# Editing a minibinder against superoxide dismutase

The target is superoxide dismutase.

Target sequence: MVQVTDVEKANIQSIWSKMMENLEKNGIDIFTRLFREYPETKKYFKNIPLEGNLQEDPLLRSHGRRVMVALNRIIQNLDNWKQVCKILNPLAEKHKIIHSVDVENFQFMLKCVGDVCQDYLGPCYTPEIAESFQKLQSSLYDQVVITYLHSGSD

Starting binder sequence: QNNLSRAQMTRIMDKYEDIFIIMEEKYDEYLEEAVENGEIGKEAFKEALKELEEAMRQYFEENGESEEDLEEFIELFMSAMTNI

Predicted structure:
């Protein structure tokens, strides 16, 4: 069970509400950074023409939006970890079973989310808030790992 | 495979963004239900996409949208869902 404090939840929710004010740009920036820092992840995005201006790609915009909305649903439910798992576990299972995505790519993506928060929010992304977000990232990744160990074991 | 140009994808997304988002939400709901029911596997995901295609066809027909727009919308949606 996640052990974030009420202060940490408020920190996370406050910062994430700001990220959602520009969810399209922030969503695209997560994947632009992911592809730049972890270029091996590009292989999972075969239907997106990754050359050229990614900021104008409708498929990347759609995928970035879906990530931002999923994280927003999770962050709105931090008081109910069971609900977090209901949102997160189907996503993890789809990535493992349908797309054969290696589990560490979730960790790469979550790191990129934090980096985009830093870039977008600048001084508003204080060290205290960053630590709160990192605790959430670690808890989400641990749950994805658990789901991966269970999924496909038949 | 995505057979749409970037210009076609942009036009469809700009025109139909609200329904595109609704269909994305329905897809997520189907997946959440399938996992809760223990229906895990490629066939469950394919069936969800097939049911959504039928819903998209019905929506476009009921609203008098063009067949060309429907086919491009379906292609765009399927490409978006199969990239992940």
């Amino acid at each position: 069970m996640v052990q974030v404090t009420d202060v940490e939840k408020a920190n996370i929710q406050s910062i994430w509400s700001k990220m959602m004010e520009n969810l399209e740009k922030n969503g695209i920036d997560i994947f632009t950074r992911l592809f730049r820092e972890y270029p091996e992840t590009k292989k999972y995005f075969k239907n997106i023409p990754l050359e050229g201006n990614l900021q104008e790609d409708p498929l990347l915009r759609s995928h970035g939006r879906r990530v931002m909305v999923a994280l927003n649903r999770i962050i709105q439910n931090l008081d109910n970890w069971k609900q977090v798992c209901k949102i997160l576990n189907p996503l993890a299972e789809k990535h493992k079973i349908i797309h054969s995505v290696d589990v560490e790519n979730f960790q790469f993506m979550l790191k990129c989310v934090g980096d985009v928060c830093q870039d977008y929010l600048g001084p508003c992304y204080t060290p205290e808030i960053a630590e709160s977000f990192q605790k959430l990232q670690s808890s989400l990744y641990d749950q994805v790992v658990i789901t991966y160990l269970h999924s496909g074991s038949d | 495979q995505n057979n749409l140009s970037r210009a076609q994808m942009t036009r469809i997304m700009d025109k139909y963004e609200d329904i595109f988002i609704i269909m994305e939400e329905k897809y997520d709901e189907y997946l959440e239900e399938a996992v809760e029911n223990g229906e895990i596997g490629k066939e469950a995901f394919k069936e969800a996409l097939k049911e959504l295609e039928e819903a998209m066809r019905q929506y476009f027909e009921e609203n008098g949208e063009s067949e060309e727009d429907l086919e491009e919308f379906i292609e765009l949606f399927m490409s978006a869902m199969t990239n992940i």

Every structure and binding outcome described here comes from computation, not from experiment.

## 1. E24K

The starting design is our first template, the best design so far, on which edits are made. E24K replaces a glutamate in the binder's first helix that hydrogen-bonds to target Ser62, forms a salt bridge with Arg65 and lies against Arg66. Predicted affinity decreases sharply, and the template stands. The mutant cannot be placed reliably on the target, probably because lysine brings a positive charge up to those arginines.

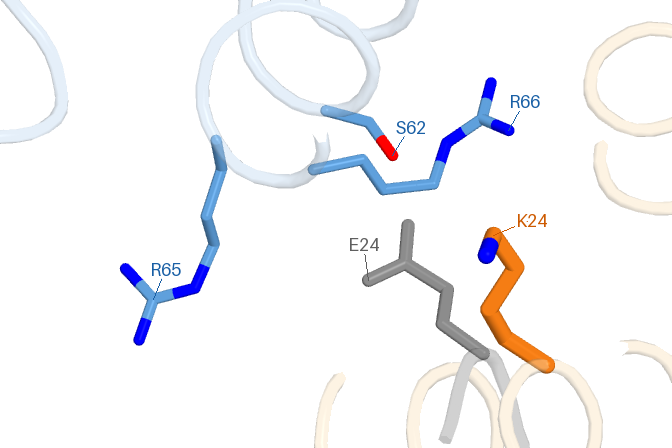
E24K beside target Ser62, Arg65 and Arg66, with the old side chain gray, the new one orange and target residues blue. These views use one predicted model apiece and draw its polar contacts as dashes; the text follows the consensus of the predictions, so the two can differ.

## 2. V35Y

Further along that helix, V35Y replaces a valine resting on target Pro90. Predicted affinity increases, and this mutant becomes the template. Tyrosine spans target Asn89, Pro90 and Glu93, and binder Ile40 now meets Pro90 too. The broad ring likely covers helix surface that valine is too short to reach.

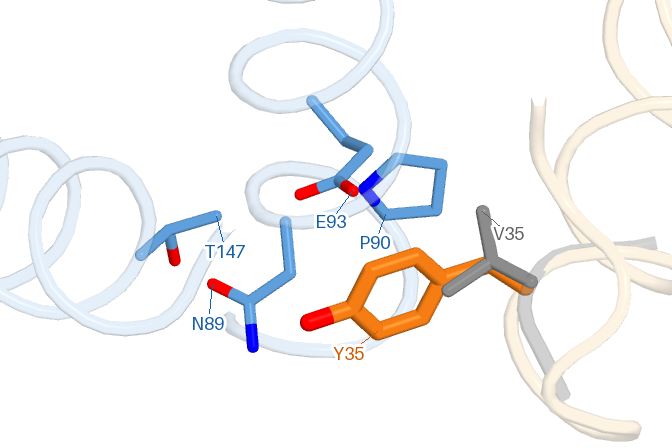
V35Y with target Asn89, Pro90, Glu93 and Thr147.

## 3. M13L

M13L edits a first-helix methionine that contacts target Pro58. Predicted affinity holds steady, so the template keeps methionine. Leucine touches both Pro58 and Arg61, and binder Arg6 also gains contact with Pro58. Either hydrophobic side chain seems adequate here, and the added contacts bring no evident benefit.

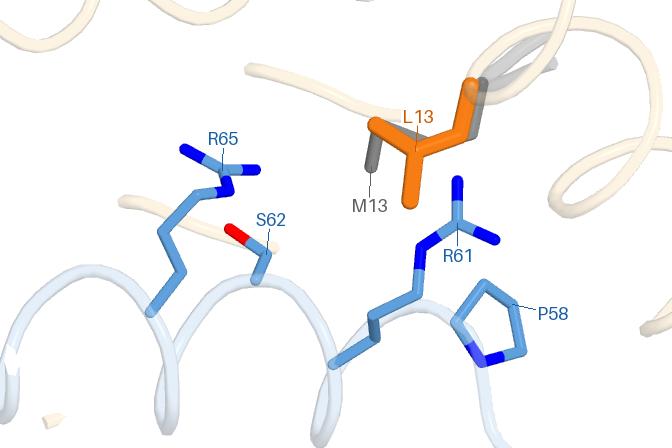
M13L near target Pro58, Arg61, Ser62 and Arg65.

## 4. I40M

In the loop after the first helix, I40M replaces an isoleucine lying against target Pro90 and Glu93. There is little change in predicted affinity, and the edit is left behind. Methionine keeps only Glu93, while binder Glu36 and Lys42 lose touch with target Lys86 and Ile98, respectively. These contacts appear to contribute little.

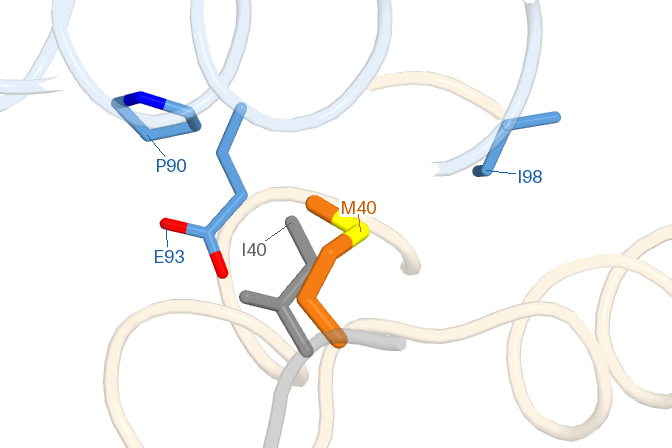
I40M with target Pro90, Glu93 and Ile98.

## 5. D14Q

D14Q removes the charge from a first-helix aspartate that forms a salt bridge with target Arg61. Predicted affinity stays about level, and the template is unchanged. Glutamine finds no lasting partner on the target, so the bridge looks dispensable. Exposed ion pairs often gain little over interacting with water.

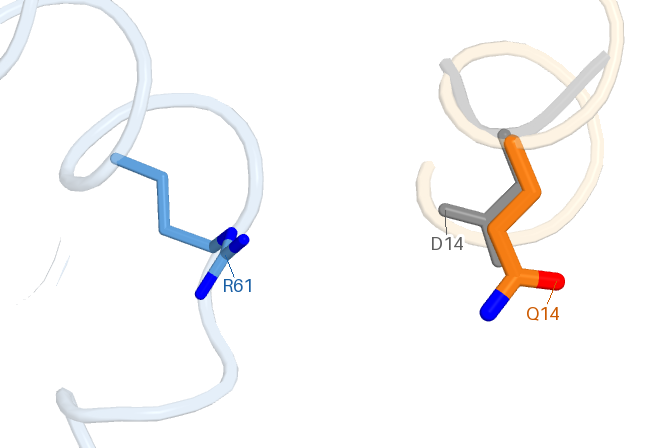
D14Q opposite target Arg61.

## 6. E24D

E24D shortens the binder glutamate that engages target Ser62, Arg65 and Arg66. The mutant roughly matches the template in predicted affinity and is not adopted. Aspartate gives up Ser62 and Arg65 but forms a salt bridge with Arg66, and binder Asn83 loses its hydrogen bond to the backbone of target Asn47. Taken with E24K, this suggests that charge matters more here than the exact partner.

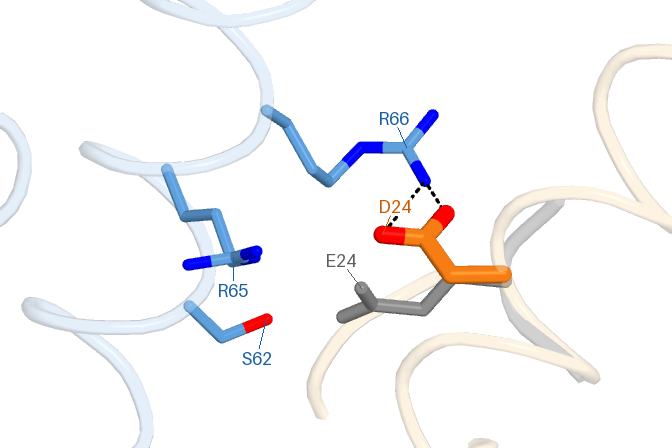
E24D beside target Ser62, Arg65 and Arg66.

## 7. M13S, E24K and E32P

This mutant combines M13S, E24K and E32P in the first helix. In the template, Met13 touches target Pro58, Glu24 engages Ser62, Arg65 and Arg66, and Glu32 pairs with Arg73 while contacting Pro90. A large decrease in predicted affinity follows, and the template stays. No trustworthy binding mode emerges. E24K does this on its own, so we cannot judge the other edits, although proline generally disrupts helices.

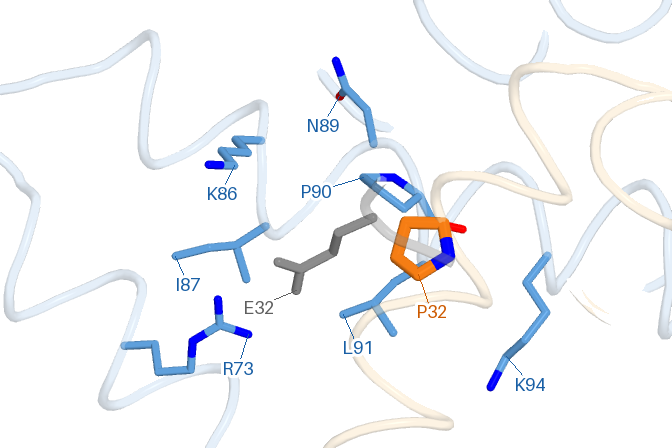
E32P, overlaid on the template's pose, with target Arg73, Lys86, Pro90 and their neighbors.

## 8. E36D

Near the end of the first helix, E36D shortens a glutamate resting against target Lys86. Predicted affinity is essentially unchanged, and glutamate is retained. Aspartate only grazes the lysine, which suggests that close contact here is optional.

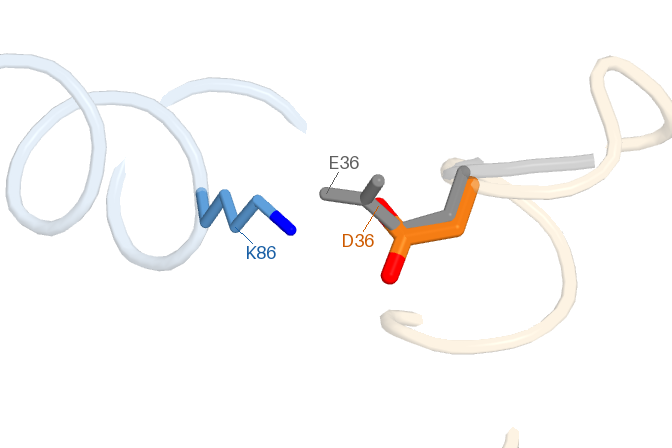
E36D next to target Lys86.

## 9. T10S

T10S takes a methyl group from a first-helix threonine that only brushes target Glu56 and Pro58. Predicted affinity hardly moves, and the template remains. Serine makes the same marginal contacts. The salt bridge from binder Asp14 to target Arg61 disappears, again without apparent cost.

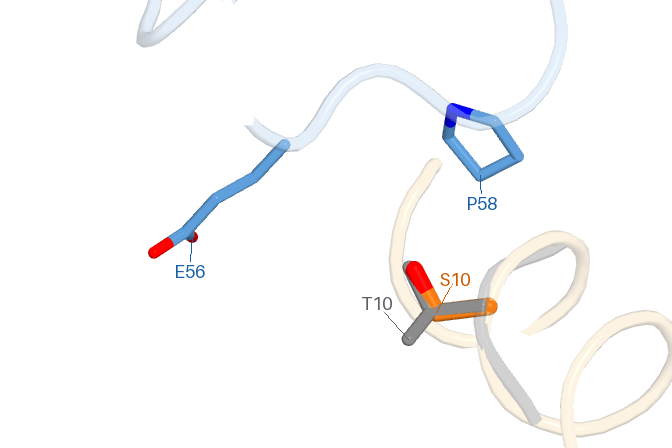
T10S near target Glu56 and Pro58.

## 10. Y27F

Y27F removes the hydroxyl from a first-helix tyrosine lying against target Lys94. With no appreciable shift in predicted affinity, the template keeps tyrosine. Phenylalanine leaves Lys94 and just skims Arg66, while binder Ile40 loses target Pro90. Neither the hydroxyl nor this contact with Lys94 seems essential.

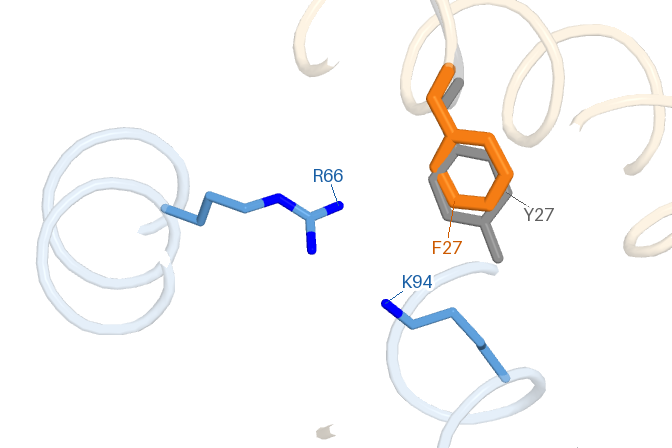
Y27F with target Arg66 and Lys94.

## 11. R6K, M13L and G41S

Here R6K and M13L in the first helix accompany G41S in the following loop. Binder Arg6 forms a salt bridge with target Asp57 and hydrogen-bonds to the Asn53 backbone, Met13 contacts Pro58, and Gly41 lies just within reach of Ile97. Predicted affinity increases, and all three edits enter the template.

Lys6 now rests on target Pro58, Leu13 meets Pro58 and Arg61, and Ser41 lightly touches Ile97 and Ile98. Elsewhere, binder Leu31 gains target Pro90 and Leu91, and Ile40 trades Pro90 for Ile98. Binder Glu32 loses Pro90, and Glu36 draws away from Lys86. Improved hydrophobic packing may explain the gain, but no single edit can take credit, and M13L alone makes no clear difference.

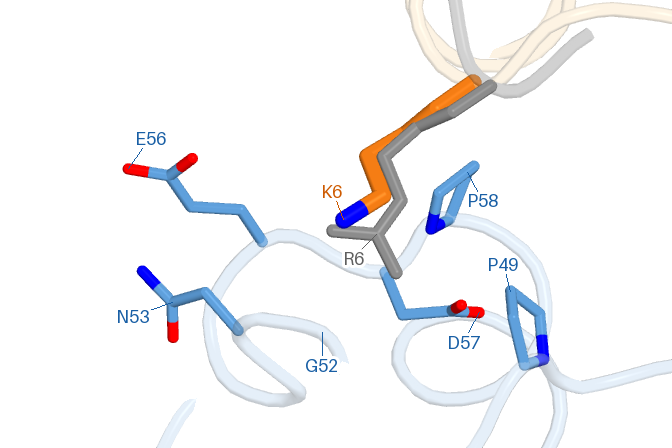
R6K among target residues including Asn53, Asp57 and Pro58.

## 12. F45L

In the binder's second helix, F45L replaces a phenylalanine that contacts target Ile98. The result is an increase in predicted affinity, making this mutant the template. Leucine touches Lys94 as well as Ile98. Binder Glu32 regains target Pro90, and the backbone hydrogen bond of terminal Ile84 switches from target His63 to Lys94. Binder Tyr27 and Ser79 lose their packing against Lys94 and Leu59, respectively. The smaller side chain may let the binder settle more closely, though with so many shifts the cause is uncertain.

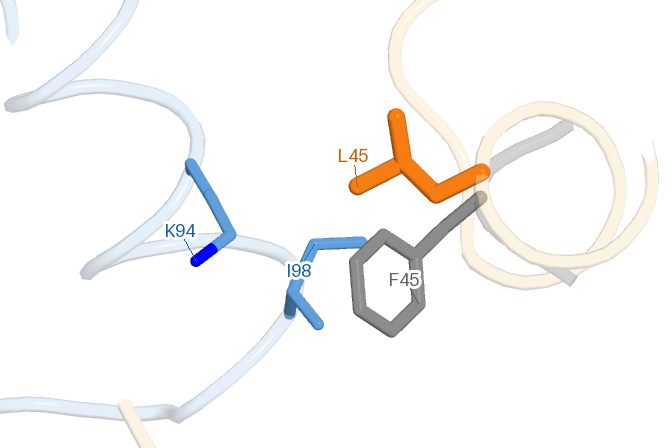
Binder edit F45L against target Lys94 and Ile98.

## 13. E25D, S79F and N83S

This mutant joins E25D in the first helix with S79F and N83S in the third. Binder Glu25 has no persistent target partner, and Ser79 makes a backbone hydrogen bond with target Asn47. Binder Asn83 contacts target Phe45 and Asn47 and hydrogen-bonds to the backbone of Lys46 and Asn47. Predicted affinity is much the same, so none of the edits is kept.

Asp25 remains unengaged, Phe79 lies against target Asn47, Ile48 and Leu59, and Ser83 makes only glancing contact with Ile48, His63 and His99. The hydrogen bonds from binder Glu24 to Ser62 and from Ile84 to Lys94 also go. New packing may offset lost hydrogen bonds, or each edit may simply matter little.

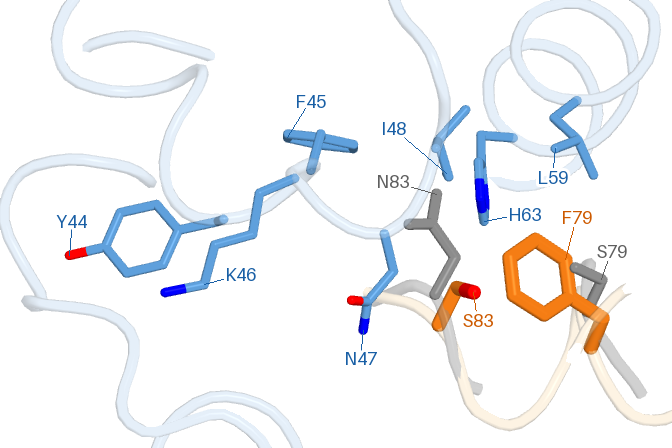
N83S and S79F near target Phe45, Asn47, Ile48, Leu59 and His63.

## 14. D28H, L45F and N83K

D28H, L45F and N83K alter one residue in each helix. Binder Asp28 forms a salt bridge with target Arg66, Leu45 contacts Lys94 and Ile98, and Asn83 is hydrogen-bonded to the target loop at Lys46 and Asn47. Predicted affinity decreases steeply, and the template is kept.

His28 only brushes target Arg73 and Leu91, binder Phe45 retains leucine's partners, and Lys83 touches Asn47 without the hydrogen bonds. Binder Lys6 loses the template's salt bridge to Asp57, and Glu24 its bond to Ser62. New hydrogen bonds from binder Tyr27 and Ala80 do not compensate. Undoing F45L probably costs something, as may adding net positive charge opposite a basic surface, but the contributions cannot be separated.

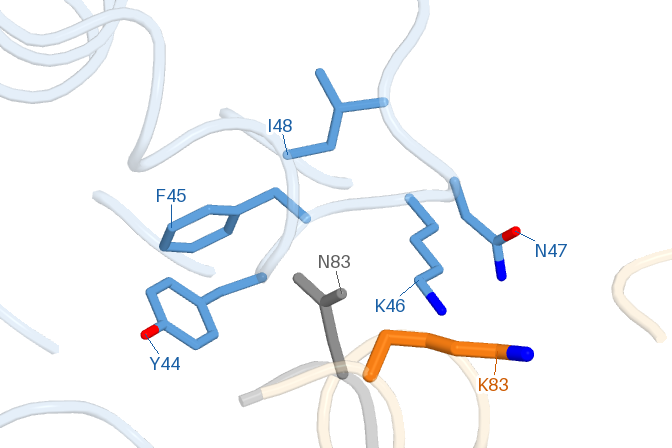
N83K beside target residues Tyr44 through Ile48.

## 15. K46D

K46D reverses the charge of a second-helix lysine with no consistent target contact. Predicted affinity is about the same, and the template carries on. Aspartate is equally unengaged, although binder Lys42 loses target Ile98 and Ile84 loses its bond to Lys94. Extra negative charge does not seem to help away from the target.

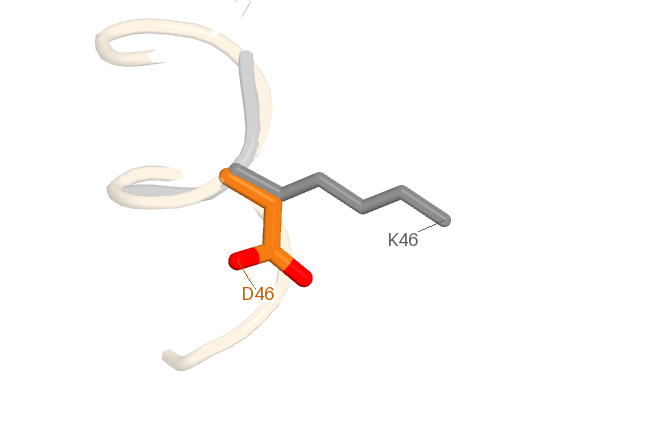
Binder edit K46D, with no target residue close enough to draw.

## 16. L76D

In the third helix, L76D replaces a leucine that only grazes target Leu59. This time predicted affinity decreases, so leucine stays. Aspartate grazes the same residue, but binder Leu13 loses target Pro58 and Arg61, and Ile21 loses Arg65. Binder Ser79 gains Leu59 and Ile84 bonds to His63. A charge in this hydrophobic spot may disturb the binder's own packing and shift its first helix.

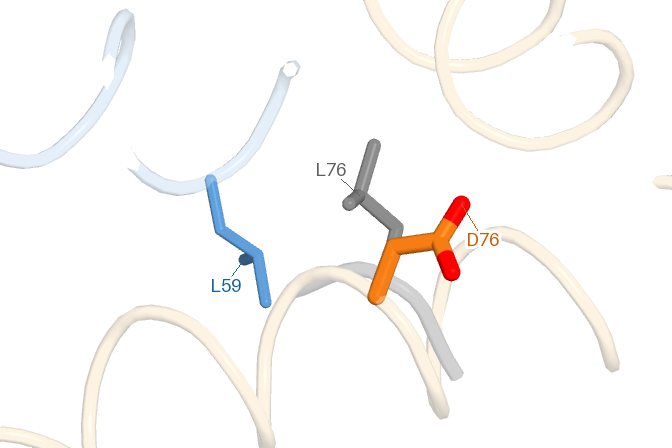
L76D near target Leu59.

## 17. E36D

E36D now goes into a template whose Glu36 makes only faint contact with target Lys86. Once again predicted affinity shows no real change, and the edit is set aside. Aspartate has no regular partner, and the links from binder Lys6 to target Asp57 and from Ile84 to Lys94 lapse. Position 36 still looks peripheral.

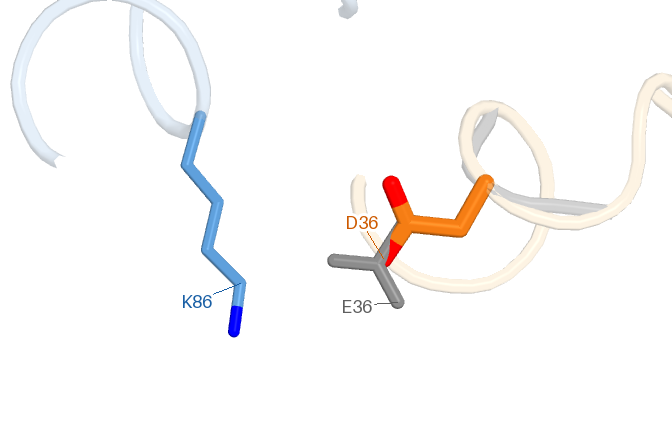
E36D and target Lys86.

## 18. Y35L

Y35L replaces the binder tyrosine covering target Asn89, Pro90 and Glu93. The decrease in predicted affinity is large, and the template keeps tyrosine. Leucine reaches the same residues, so the partners alone do not explain the loss. Binder Leu31, however, leaves target Pro90 and Leu91, and Asn83 loses its bond to Asn47, while Tyr27, Ile40 and Met81 gain contacts. Since valine is also less favored, tyrosine's flat ring or hydroxyl probably seats the binder in a way these aliphatic side chains cannot.

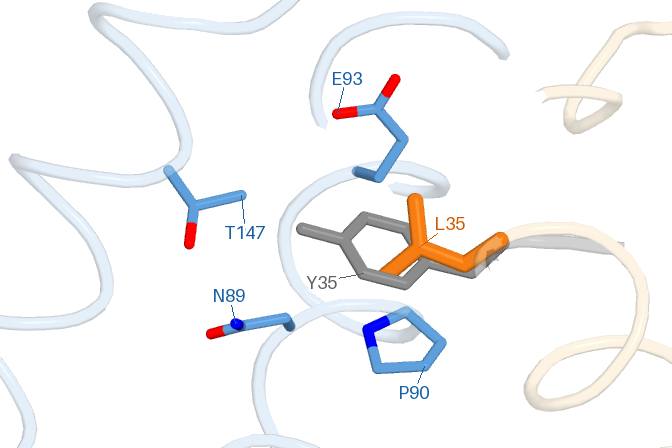
Y35L with target Asn89, Pro90, Glu93 and Thr147.

## What this target wants from a binder

The best design is mutant 12, carrying R6K, M13L, V35Y, G41S and F45L. Its modelled interface is confident, and its predicted affinity is far above that of the starting design.

Final binder sequence: QNNLSKAQMTRILDKYEDIFIIMEEKYDEYLEEAYENGEISKEALKEALKELEEAMRQYFEENGESEEDLEEFIELFMSAMTNI

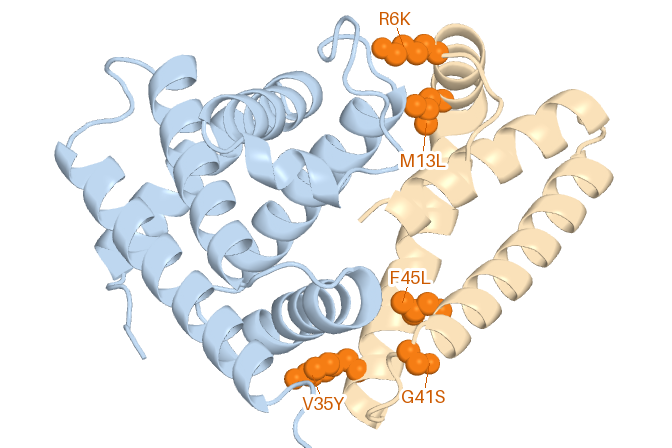
The final complex, with the target pale blue, the binder pale orange and side chains that differ from the start as orange spheres.

The predictions favor an acid at binder position 24, either glutamate or aspartate, facing target Arg65 and Arg66. Binder Asp28 and Glu32 extend this acidic face toward Arg66 and Arg73, though neither is tested alone. Over target Pro90, they favor tyrosine at position 35, supported by Leu31. Against target Lys94 and Ile98, leucine at position 45 is preferred to phenylalanine.

In the model, hydrophobic residues at binder positions 9 and 13 cover target Pro58, while Asn83 holds the Asn47 loop and Ile84 nestles among His63, His95 and His99. Positions 10, 14, 27, 36, 40 and 46 tolerate the edits tried.

The predictions argue against lysine at binder position 24, valine or leucine in place of Tyr35, and aspartate in place of Leu76, even though that leucine scarcely reaches the target.